Redesigning a nanobody against a bacterial zinc finger domain, trial by trial

The target is a bacterial zinc finger Ogr/Delta-type domain-containing protein, and the binder is a nanobody, a single antibody domain that usually grips with three loops called CDRs. Every structure here is a computer model, and each verdict on binding comes from those models and how well their interfaces score; nothing was measured in a lab.

Target sequence: MTQEQGPVCPHCNENLQPFELPDNTGWETGFQLACFNDECPYFVRGWEHMQEKYAVKASYRYRVDPTSGKASPLAVWSTDAIKDRILDANVSADSDDTPDDGSSS
Starting nanobody: EVQLVESGGGVVQPGGSLRLSCVASRIRIVILEIAWYRQTPGNQRDWLATINILGETRYADSVKGRFTVSRDNAKNTVYLQMNSLRPEDTALYYCRDLNRGYWGQGTLVTVSS

Co-folded model of the target and the binder:
Amino acid sequence: MTQEQGPVCPHCNENLQPFELPDNTGWETGFQLACFNDECPYFVRGWEHMQEKYAVKASYRYRVDPTSGKASPLAVWSTDAIKDRILDANVSADSDDTPDDGSSS
Amino acid sequence: EVQLVESGGGVVQPGGSLRLSCVASRIRIVILEIAWYRQTPGNQRDWLATINILGETRYADSVKGRFTVSRDNAKNTVYLQMNSLRPEDTALYYCRDLNRGYWGQGTLVTVSS
Repeated sequence: MTQEQGPVCPHCNENLQPFELPDNTGWETGFQLACFNDECPYFVRGWEHMQEKYAVKASYRYRVDPTSGKASPLAVWSTDAIKDRILDANVSADSDDTPDDGSSS
Repeated sequence: EVQLVESGGGVVQPGGSLRLSCVASRIRIVILEIAWYRQTPGNQRDWLATINILGETRYADSVKGRFTVSRDNAKNTVYLQMNSLRPEDTALYYCRDLNRGYWGQGTLVTVSS
């Protein structure tokens, strides 16, 4: 029996969250999935890895292409990097195609 | 602040080769996911290739086998090696920091006989 759940991070078991890509990045979708858990061992170990290997203050998060399922690192240079592009699951604000006071028909 | 500067563009005959450079300043290029794009007049910028923080690469089908992206951390540079150039490759070429969406200024490649 398959449960209807979104994909999870294999390193911390938290849900992956969709985040918006810049336009035209060569992926089939305009978004990717990533683990934004700041306590994720992959992210935490990434800081040490990048410091040891390259002497830089950076890390990466676990990222998955939703079309292929292939994992790749999402580079980050701070705990908050990329979080402003996490996509909302639901937005109740008005859209341009439903104005309250502009109808003429 | 990430700043990227492209160079290496020029005029080349069909079948020729060029190597473009994307030099980063104020940040180590190894921590960036860098992509190359090109733009022809009247069209959107087309994605060509990407190199990620671990050095893994992806290519658009239109350039696979002809273009190669690589990184030289000591020179803080990502390269685009372009071989077997065709007139259709004439374009303004950009590198882009995919982490923050920043673009370089572009370098012009003209392929003509």

Residues are numbered straight along each chain, not by an antibody scheme. In the starting model, all three CDRs and part of the framework meet the target. From CDR1, Arg28, Val30 and Ile31 lie against a patch around the target's Tyr54, Val56 and Ala58, while Glu33 forms a salt bridge with the target's Arg63. From CDR2, Asn52, Ile53 and Leu54 rest on the target's Pro73, and Arg58 reaches the loop at Thr25, Gly26 and Trp27. CDR3 brings Arg96 to Pro22 and Asp23, and Asn99 and Arg100 to Trp77. The framework residues Tyr37, Arg45 and Trp47 meet the loop around Asn24. Each trial below changes the best design so far, called the baseline.

If we swap in the R28T and I31A variant, both in CDR1, does the binder hold onto the target any differently?
Prediction: yes, it holds on better, and this becomes the baseline. Thr28 still rests on the target's Val56, while Ala31 makes only light contact where Ile31 had sat against Val56 and Ala58. Nearby, the binder's Val30 gains Met50 and its Leu54 gains Tyr60. Smaller side chains may let these neighbours settle closer, though the two mutations can't be separated.

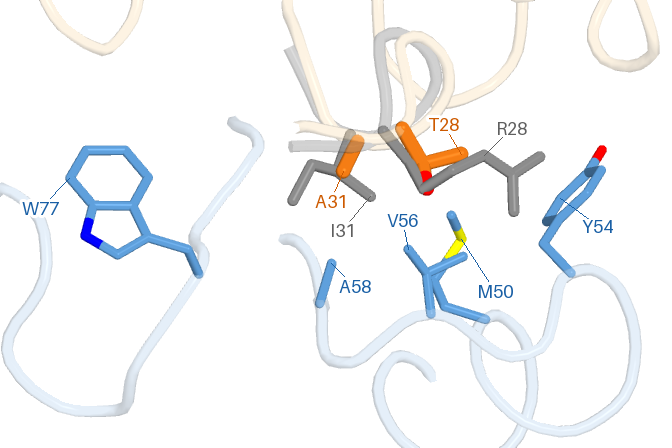
R28T and I31A near the target's Met50, Tyr54, Val56, Ala58 and Trp77, with old side chains in gray, new ones in orange and target residues in blue. Each close-up shows one of several predicted models, with close polar atoms joined by dashes; the text goes by what most predictions agree on, which may be fewer bonds.

Is binding to the target preserved, improved, or reduced following R96K in CDR3?
Prediction: reduced, so the baseline stands. Arg96 hydrogen-bonds to the backbone of the target's Asp23; Lys96 forms a salt bridge with Asp23 instead. Elsewhere, the backbone hydrogen bond from the binder's Arg45 to Asn24 disappears, as does Leu54's contact with Tyr60. Lysine keeps the positive charge but has fewer hydrogen-bonding groups than arginine, which may be why it serves less well here.

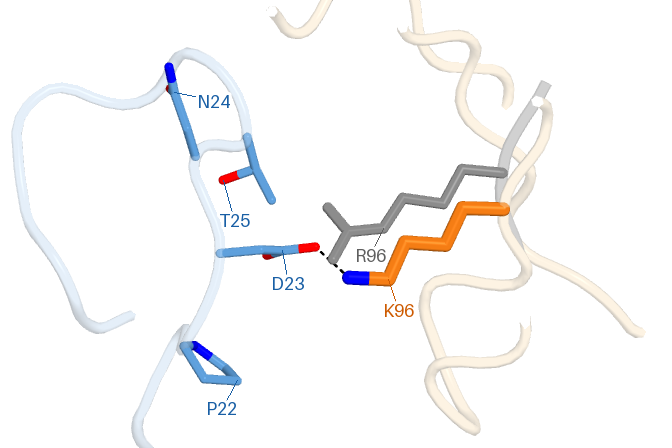
R96K beside the target's Pro22, Asp23, Asn24 and Thr25.

Does the G101N variant, in CDR3, represent an improvement in binding to the target?
Prediction: yes, a large improvement, and Asn101 joins the baseline. Gly101 has no steady contact with the target; Asn101 lightly meets Pro22. The binder's Arg96 also gains a hydrogen bond to the backbone of Asn24. Glycine has no side chain to offer, so asparagine probably helps by adding one at the edge of the interface, although these contacts look modest for so large a gain.

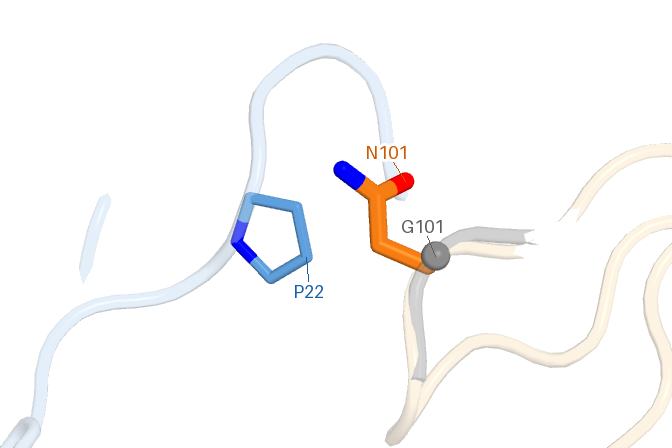
G101N beside the target's Pro22.

If the N52R variant were made in CDR2, would it lose grip on the target?
Prediction: yes, its grip would loosen greatly, and the baseline is unchanged. Asn52 rests on the target's Pro73. Arg52 leaves it for Trp27 and ends up close to the target's Arg63, while the binder's Val30 loses Met50 and its Ile53 loses Tyr60. The likely problem is repulsion between two positive charges.

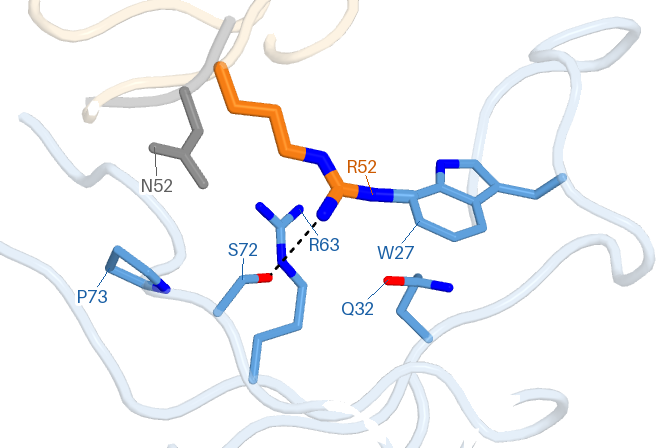
N52R near the target's Trp27, Gln32, Arg63, Ser72 and Pro73.

State whether V30W in CDR1, together with R100L in CDR3, is favourable or unfavourable for binding.
Prediction: strongly unfavourable, so neither mutation is kept. Val30 touches the target's Met50, Tyr54 and Val56; Trp30 keeps the last two but loses Met50. Leu100 still lies against Trp77, as Arg100 did. Tryptophan may simply be too bulky for this spot, but the trial can't say which mutation does the harm.

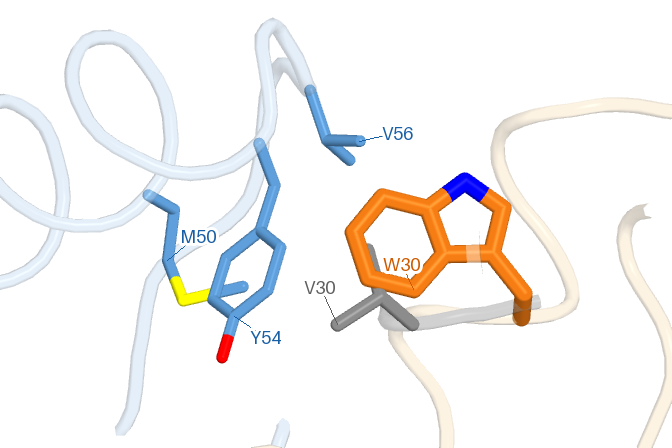
V30W near the target's Met50, Tyr54 and Val56.

If we swap in the V30I and N101G variant, does the binder hold onto the target any differently?
Prediction: yes, it loses hold by a wide margin, and the baseline stays. Ile30 keeps Met50 and Tyr54 but not Val56. Gly101 gives up the light contact with Pro22, and Arg96 loses its hydrogen bond to the backbone of Asn24. Losing the asparagine side chain probably matters, since adding it alone was predicted to help greatly; the share due to Ile30 is unknown.

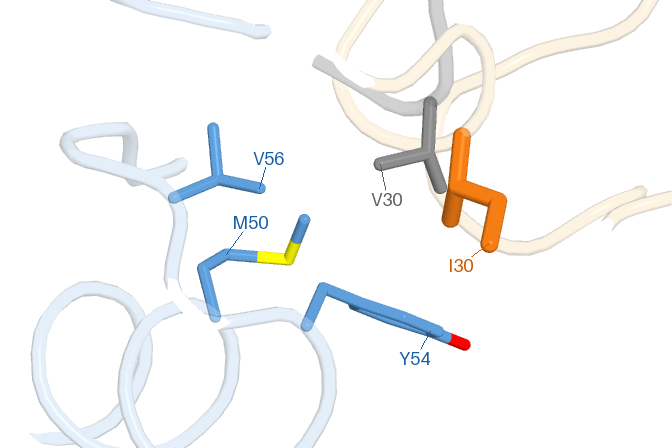
V30I near the target's Met50, Tyr54 and Val56.

Is binding to the target preserved, improved, or reduced following I53Y in CDR2 and L98I in CDR3?
Prediction: greatly reduced, and the baseline carries on. Ile53 touches the target's Met50, Tyr60, Pro73 and Ala75, whereas Tyr53 keeps only Tyr60 and Pro73. Ile98 sits against Thr25, where Leu98 had lightly met Pro22, Thr25 and Arg85. The binder's Val30, Asn52 and Leu54 also lose contacts. A larger, more polar tyrosine may suit this greasy patch poorly, but the pair leaves the cause open.

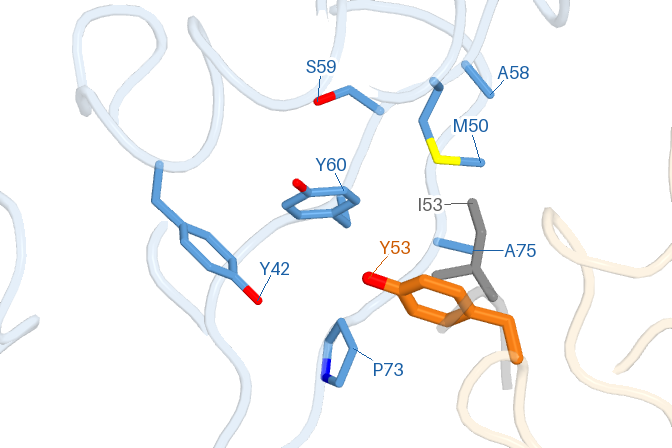
I53Y near the target's Tyr42, Met50, Ala58, Ser59, Tyr60, Pro73 and Ala75.

Does the R58Y variant, in CDR2, represent an improvement in binding to the target?
Prediction: no, a severe regression, so Arg58 remains. Arg58 hydrogen-bonds to the backbone of the target's Thr25 and lies against Trp27. Tyr58 loses both and only brushes Ser72. Tyrosine is shorter than arginine and uncharged, so it probably can't replace that reach.

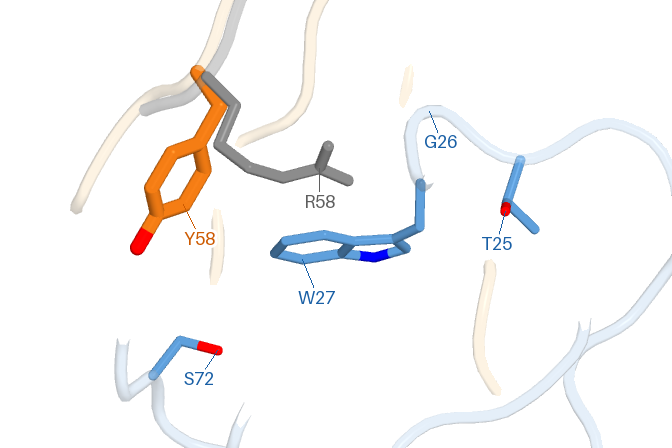
R58Y near the target's Thr25, Gly26, Trp27 and Ser72.

If the E56W variant were made in CDR2, would it lose grip on the target?
Prediction: yes, its grip would loosen, and the baseline keeps Glu56. Glu56 lightly touches the target's Ser72 and Pro73, while Trp56 sits firmly against both. The contacts therefore don't explain the result: more touching here comes with a worse prediction.

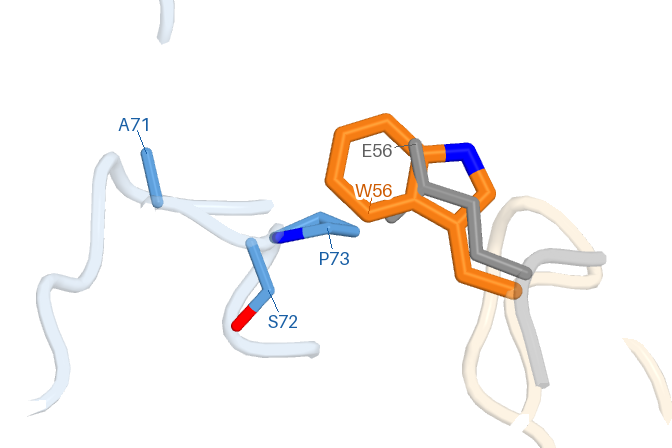
E56W near the target's Ala71, Ser72 and Pro73.

State whether N99Y in CDR3 is favourable or unfavourable for binding.
Prediction: neither; it looks neutral, and the baseline keeps Asn99. Asn99 rests on the target's Trp77, and its backbone hydrogen-bonds to Arg85. Tyr99 spreads across Phe19, Leu21, Pro22, Leu74, Trp77 and Ile82 and hydrogen-bonds to Arg63. However, the backbone bond to Arg85 goes, as does Arg96's bond to the backbone of Asn24. The broad aromatic contact may be roughly offset by the lost hydrogen bonds.

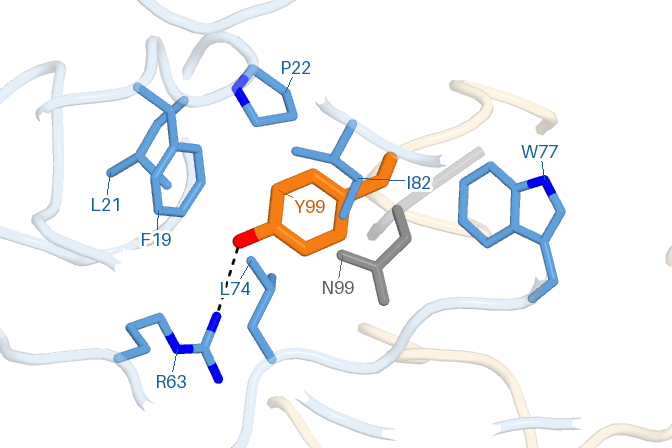
N99Y near the target's Phe19, Leu21, Pro22, Arg63, Leu74, Trp77 and Ile82.

If we swap in the A31P and L54F variant, in CDR1 and CDR2, does the binder hold onto the target any differently?
Prediction: yes, it loses hold badly, and the baseline is kept. The whole binder shifts on the target. Pro31 has no steady contact, while Phe54 reaches Met50, Tyr54, Tyr60, Pro73 and Ala75. Leu32 and Ile53 each gain a contact, but Thr28 loses Val56 and Val30 loses Met50 and Tyr54. Proline's rigidity may disturb CDR1, though this pair alone can't assign the blame.

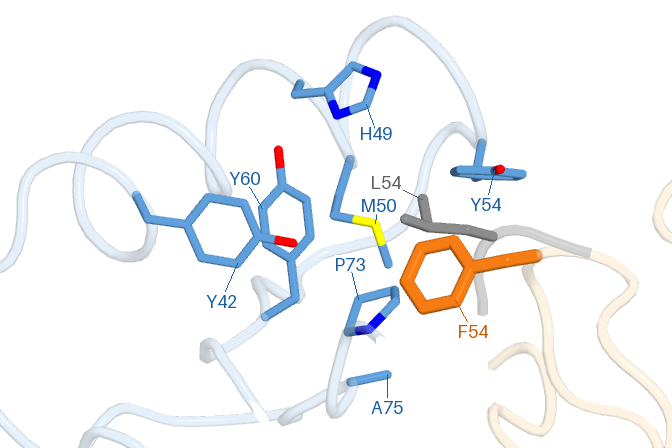
L54F near the target's Tyr42, His49, Met50, Tyr54, Tyr60, Pro73 and Ala75.

Is binding to the target preserved, improved, or reduced following E33D in CDR1?
Prediction: preserved, and Glu33 stays in the baseline. Both side chains form a salt bridge with the target's Arg63. Asp33 also touches Ala75 and hydrogen-bonds to its backbone. The shared negative charge is probably what counts.

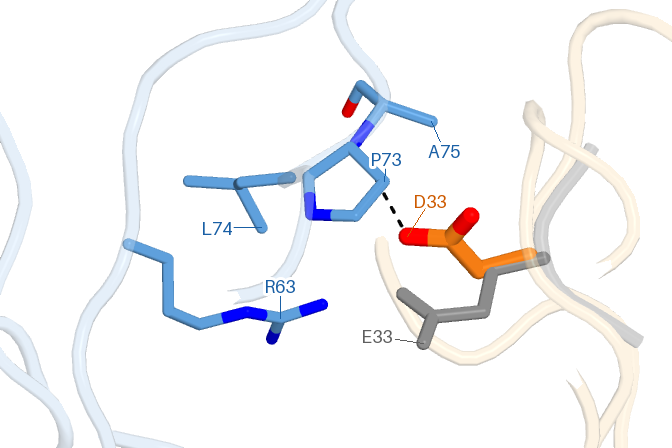
E33D near the target's Arg63, Pro73, Leu74 and Ala75.

Does the A31P and L98S variant, in CDR1 and CDR3, represent an improvement in binding to the target?
Prediction: no, a large regression, and the baseline holds. Pro31 now sits against Val56 and Ala58, more firmly than Ala31 does. Ser98 keeps only a light touch on Pro22, losing Thr25 and Arg85, and Val30 loses Met50. Serine is smaller and more polar than leucine, which may weaken this edge, but the two mutations remain entangled.

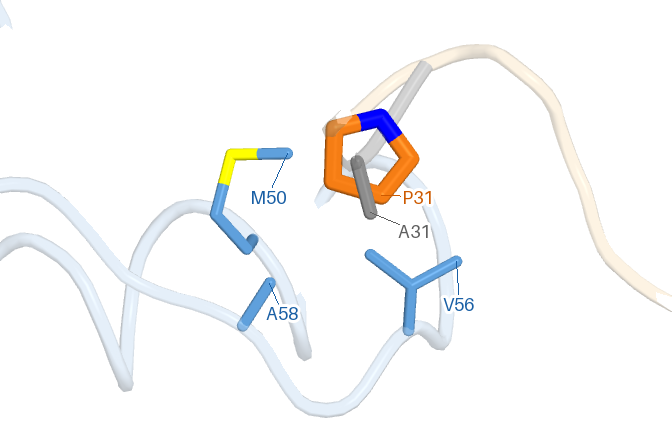
A31P near the target's Met50, Val56 and Ala58.

If the A31L and E33Y variant, both in CDR1, were made, would it lose grip on the target?
Prediction: yes, its grip would loosen drastically, so the baseline stays. The model gives no trustworthy placement for the binder, so new contacts can't be read. Tyr33 does lack the negative charge that pairs with the target's Arg63, a likely part of the trouble, but the effect of Leu31 can't be separated.

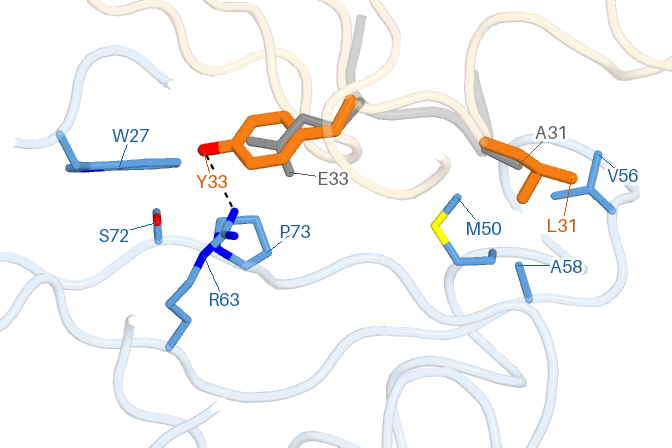
A31L and E33Y near the target's Trp27, Met50, Val56, Ala58, Arg63, Ser72 and Pro73.

State whether L54F in CDR2, this time alone, is favourable or unfavourable for binding.
Prediction: favourable, and Phe54 enters the baseline. Like Leu54, it rests on the target's Tyr60 and Pro73. Val30 and Ile53 both lose Met50, so the list of contacts doesn't show a clear gain. A flat aromatic ring may simply cover the tyrosine and proline better.

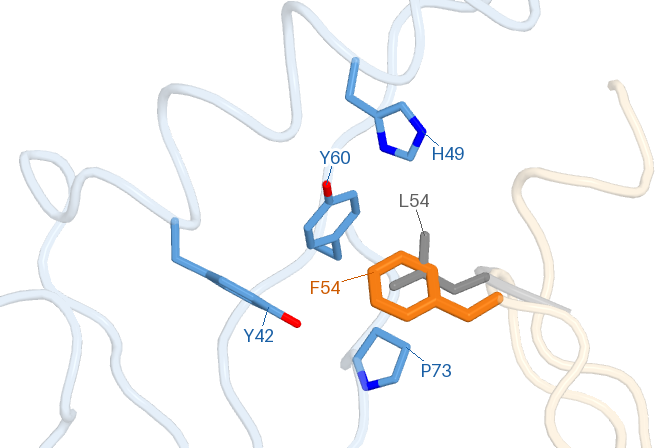
L54F near the target's Tyr42, His49, Tyr60 and Pro73.

If we swap in the F54Y variant, does the binder hold onto the target any differently?
Prediction: yes, it loses some hold, and Phe54 remains in the baseline. Tyr54 gains a hydrogen bond to the target's Tyr42 and stays on Pro73, but it leaves Tyr60. The added polar group seems not to repay the lost aromatic contact.

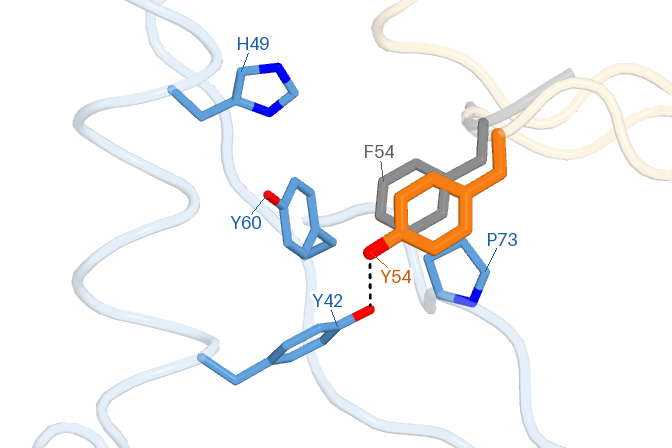
F54Y near the target's Tyr42, His49, Tyr60 and Pro73.

Is binding to the target preserved, improved, or reduced following N52D in CDR2?
Prediction: preserved, and the baseline keeps Asn52. Both residues rest on the target's Pro73. They are nearly the same size, which may explain the tie; the new negative charge brings no new contact.

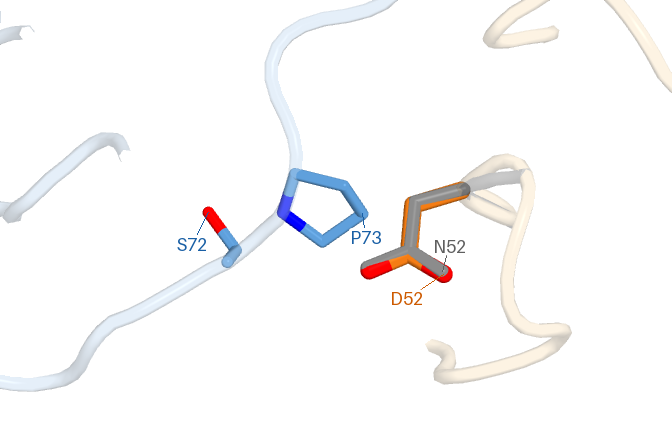
N52D near the target's Ser72 and Pro73.

Does the V30F and N52H variant, in CDR1 and CDR2, represent an improvement in binding to the target?
Prediction: no, a large regression, so the baseline is unchanged. Phe30 touches Met50 as well as Tyr54, and His52 swaps Pro73 for a hydrogen bond to Arg63. Phe54 gains Met50 and Tyr54, but Ile53 loses Tyr60 and Asn99 loses Ile82. The larger side chains may push neighbours out of place; which one matters more is unresolved.

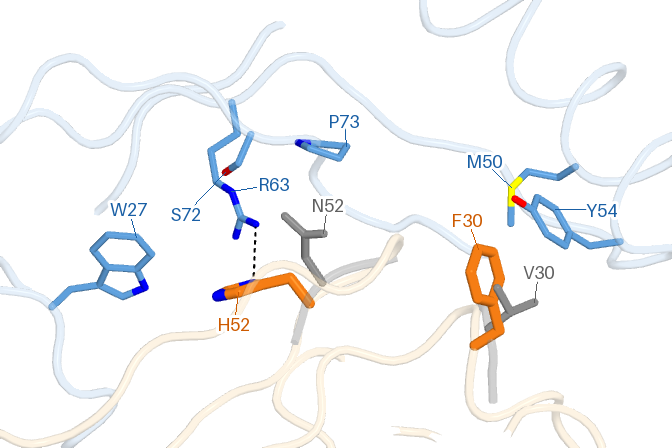
V30F and N52H near the target's Trp27, Met50, Tyr54, Arg63, Ser72 and Pro73.

The overall best is therefore the design carrying R28T, I31A, L54F and G101N, predicted to bind far better than the starting nanobody.

Final nanobody: EVQLVESGGGVVQPGGSLRLSCVASRITIVALEIAWYRQTPGNQRDWLATINIFGETRYADSVKGRFTVSRDNAKNTVYLQMNSLRPEDTALYYCRDLNRNYWGQGTLVTVSS

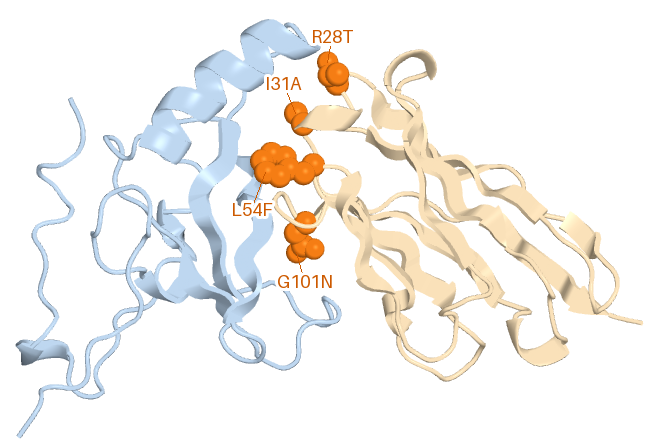
The whole final complex, with the target in pale blue, the binder in pale orange and the side chains that differ from the start as orange spheres.

What does this target want from a binder? The predictions favor charge in a few exact places. Position 33 needs an acid to pair with the target's Arg63, and glutamate and aspartate do equally well. Position 58 wants arginine, to reach the loop at Thr25 to Trp27, and position 96 prefers arginine to lysine beside Asp23. Position 52 accepts asparagine or aspartate, but arginine there faces the target's Arg63 and should be avoided.

Around Tyr60 and Pro73, the predictions favor a greasy surface: phenylalanine at 54 beats both leucine and tyrosine, and isoleucine at 53 is the safe choice. Valine at 30 also looks best left alone, since tryptophan, isoleucine and phenylalanine all appear in failing variants, though never by themselves. The same doubt covers proline and leucine at 31, where alanine serves well, and changes to Leu98 and Arg100.

At the edge, asparagine at 101 is strongly preferred to glycine, while 99 tolerates asparagine or tyrosine. Finally, more contact is not always better: tryptophan at 56 touches more of the target, yet its predicted binding is worse.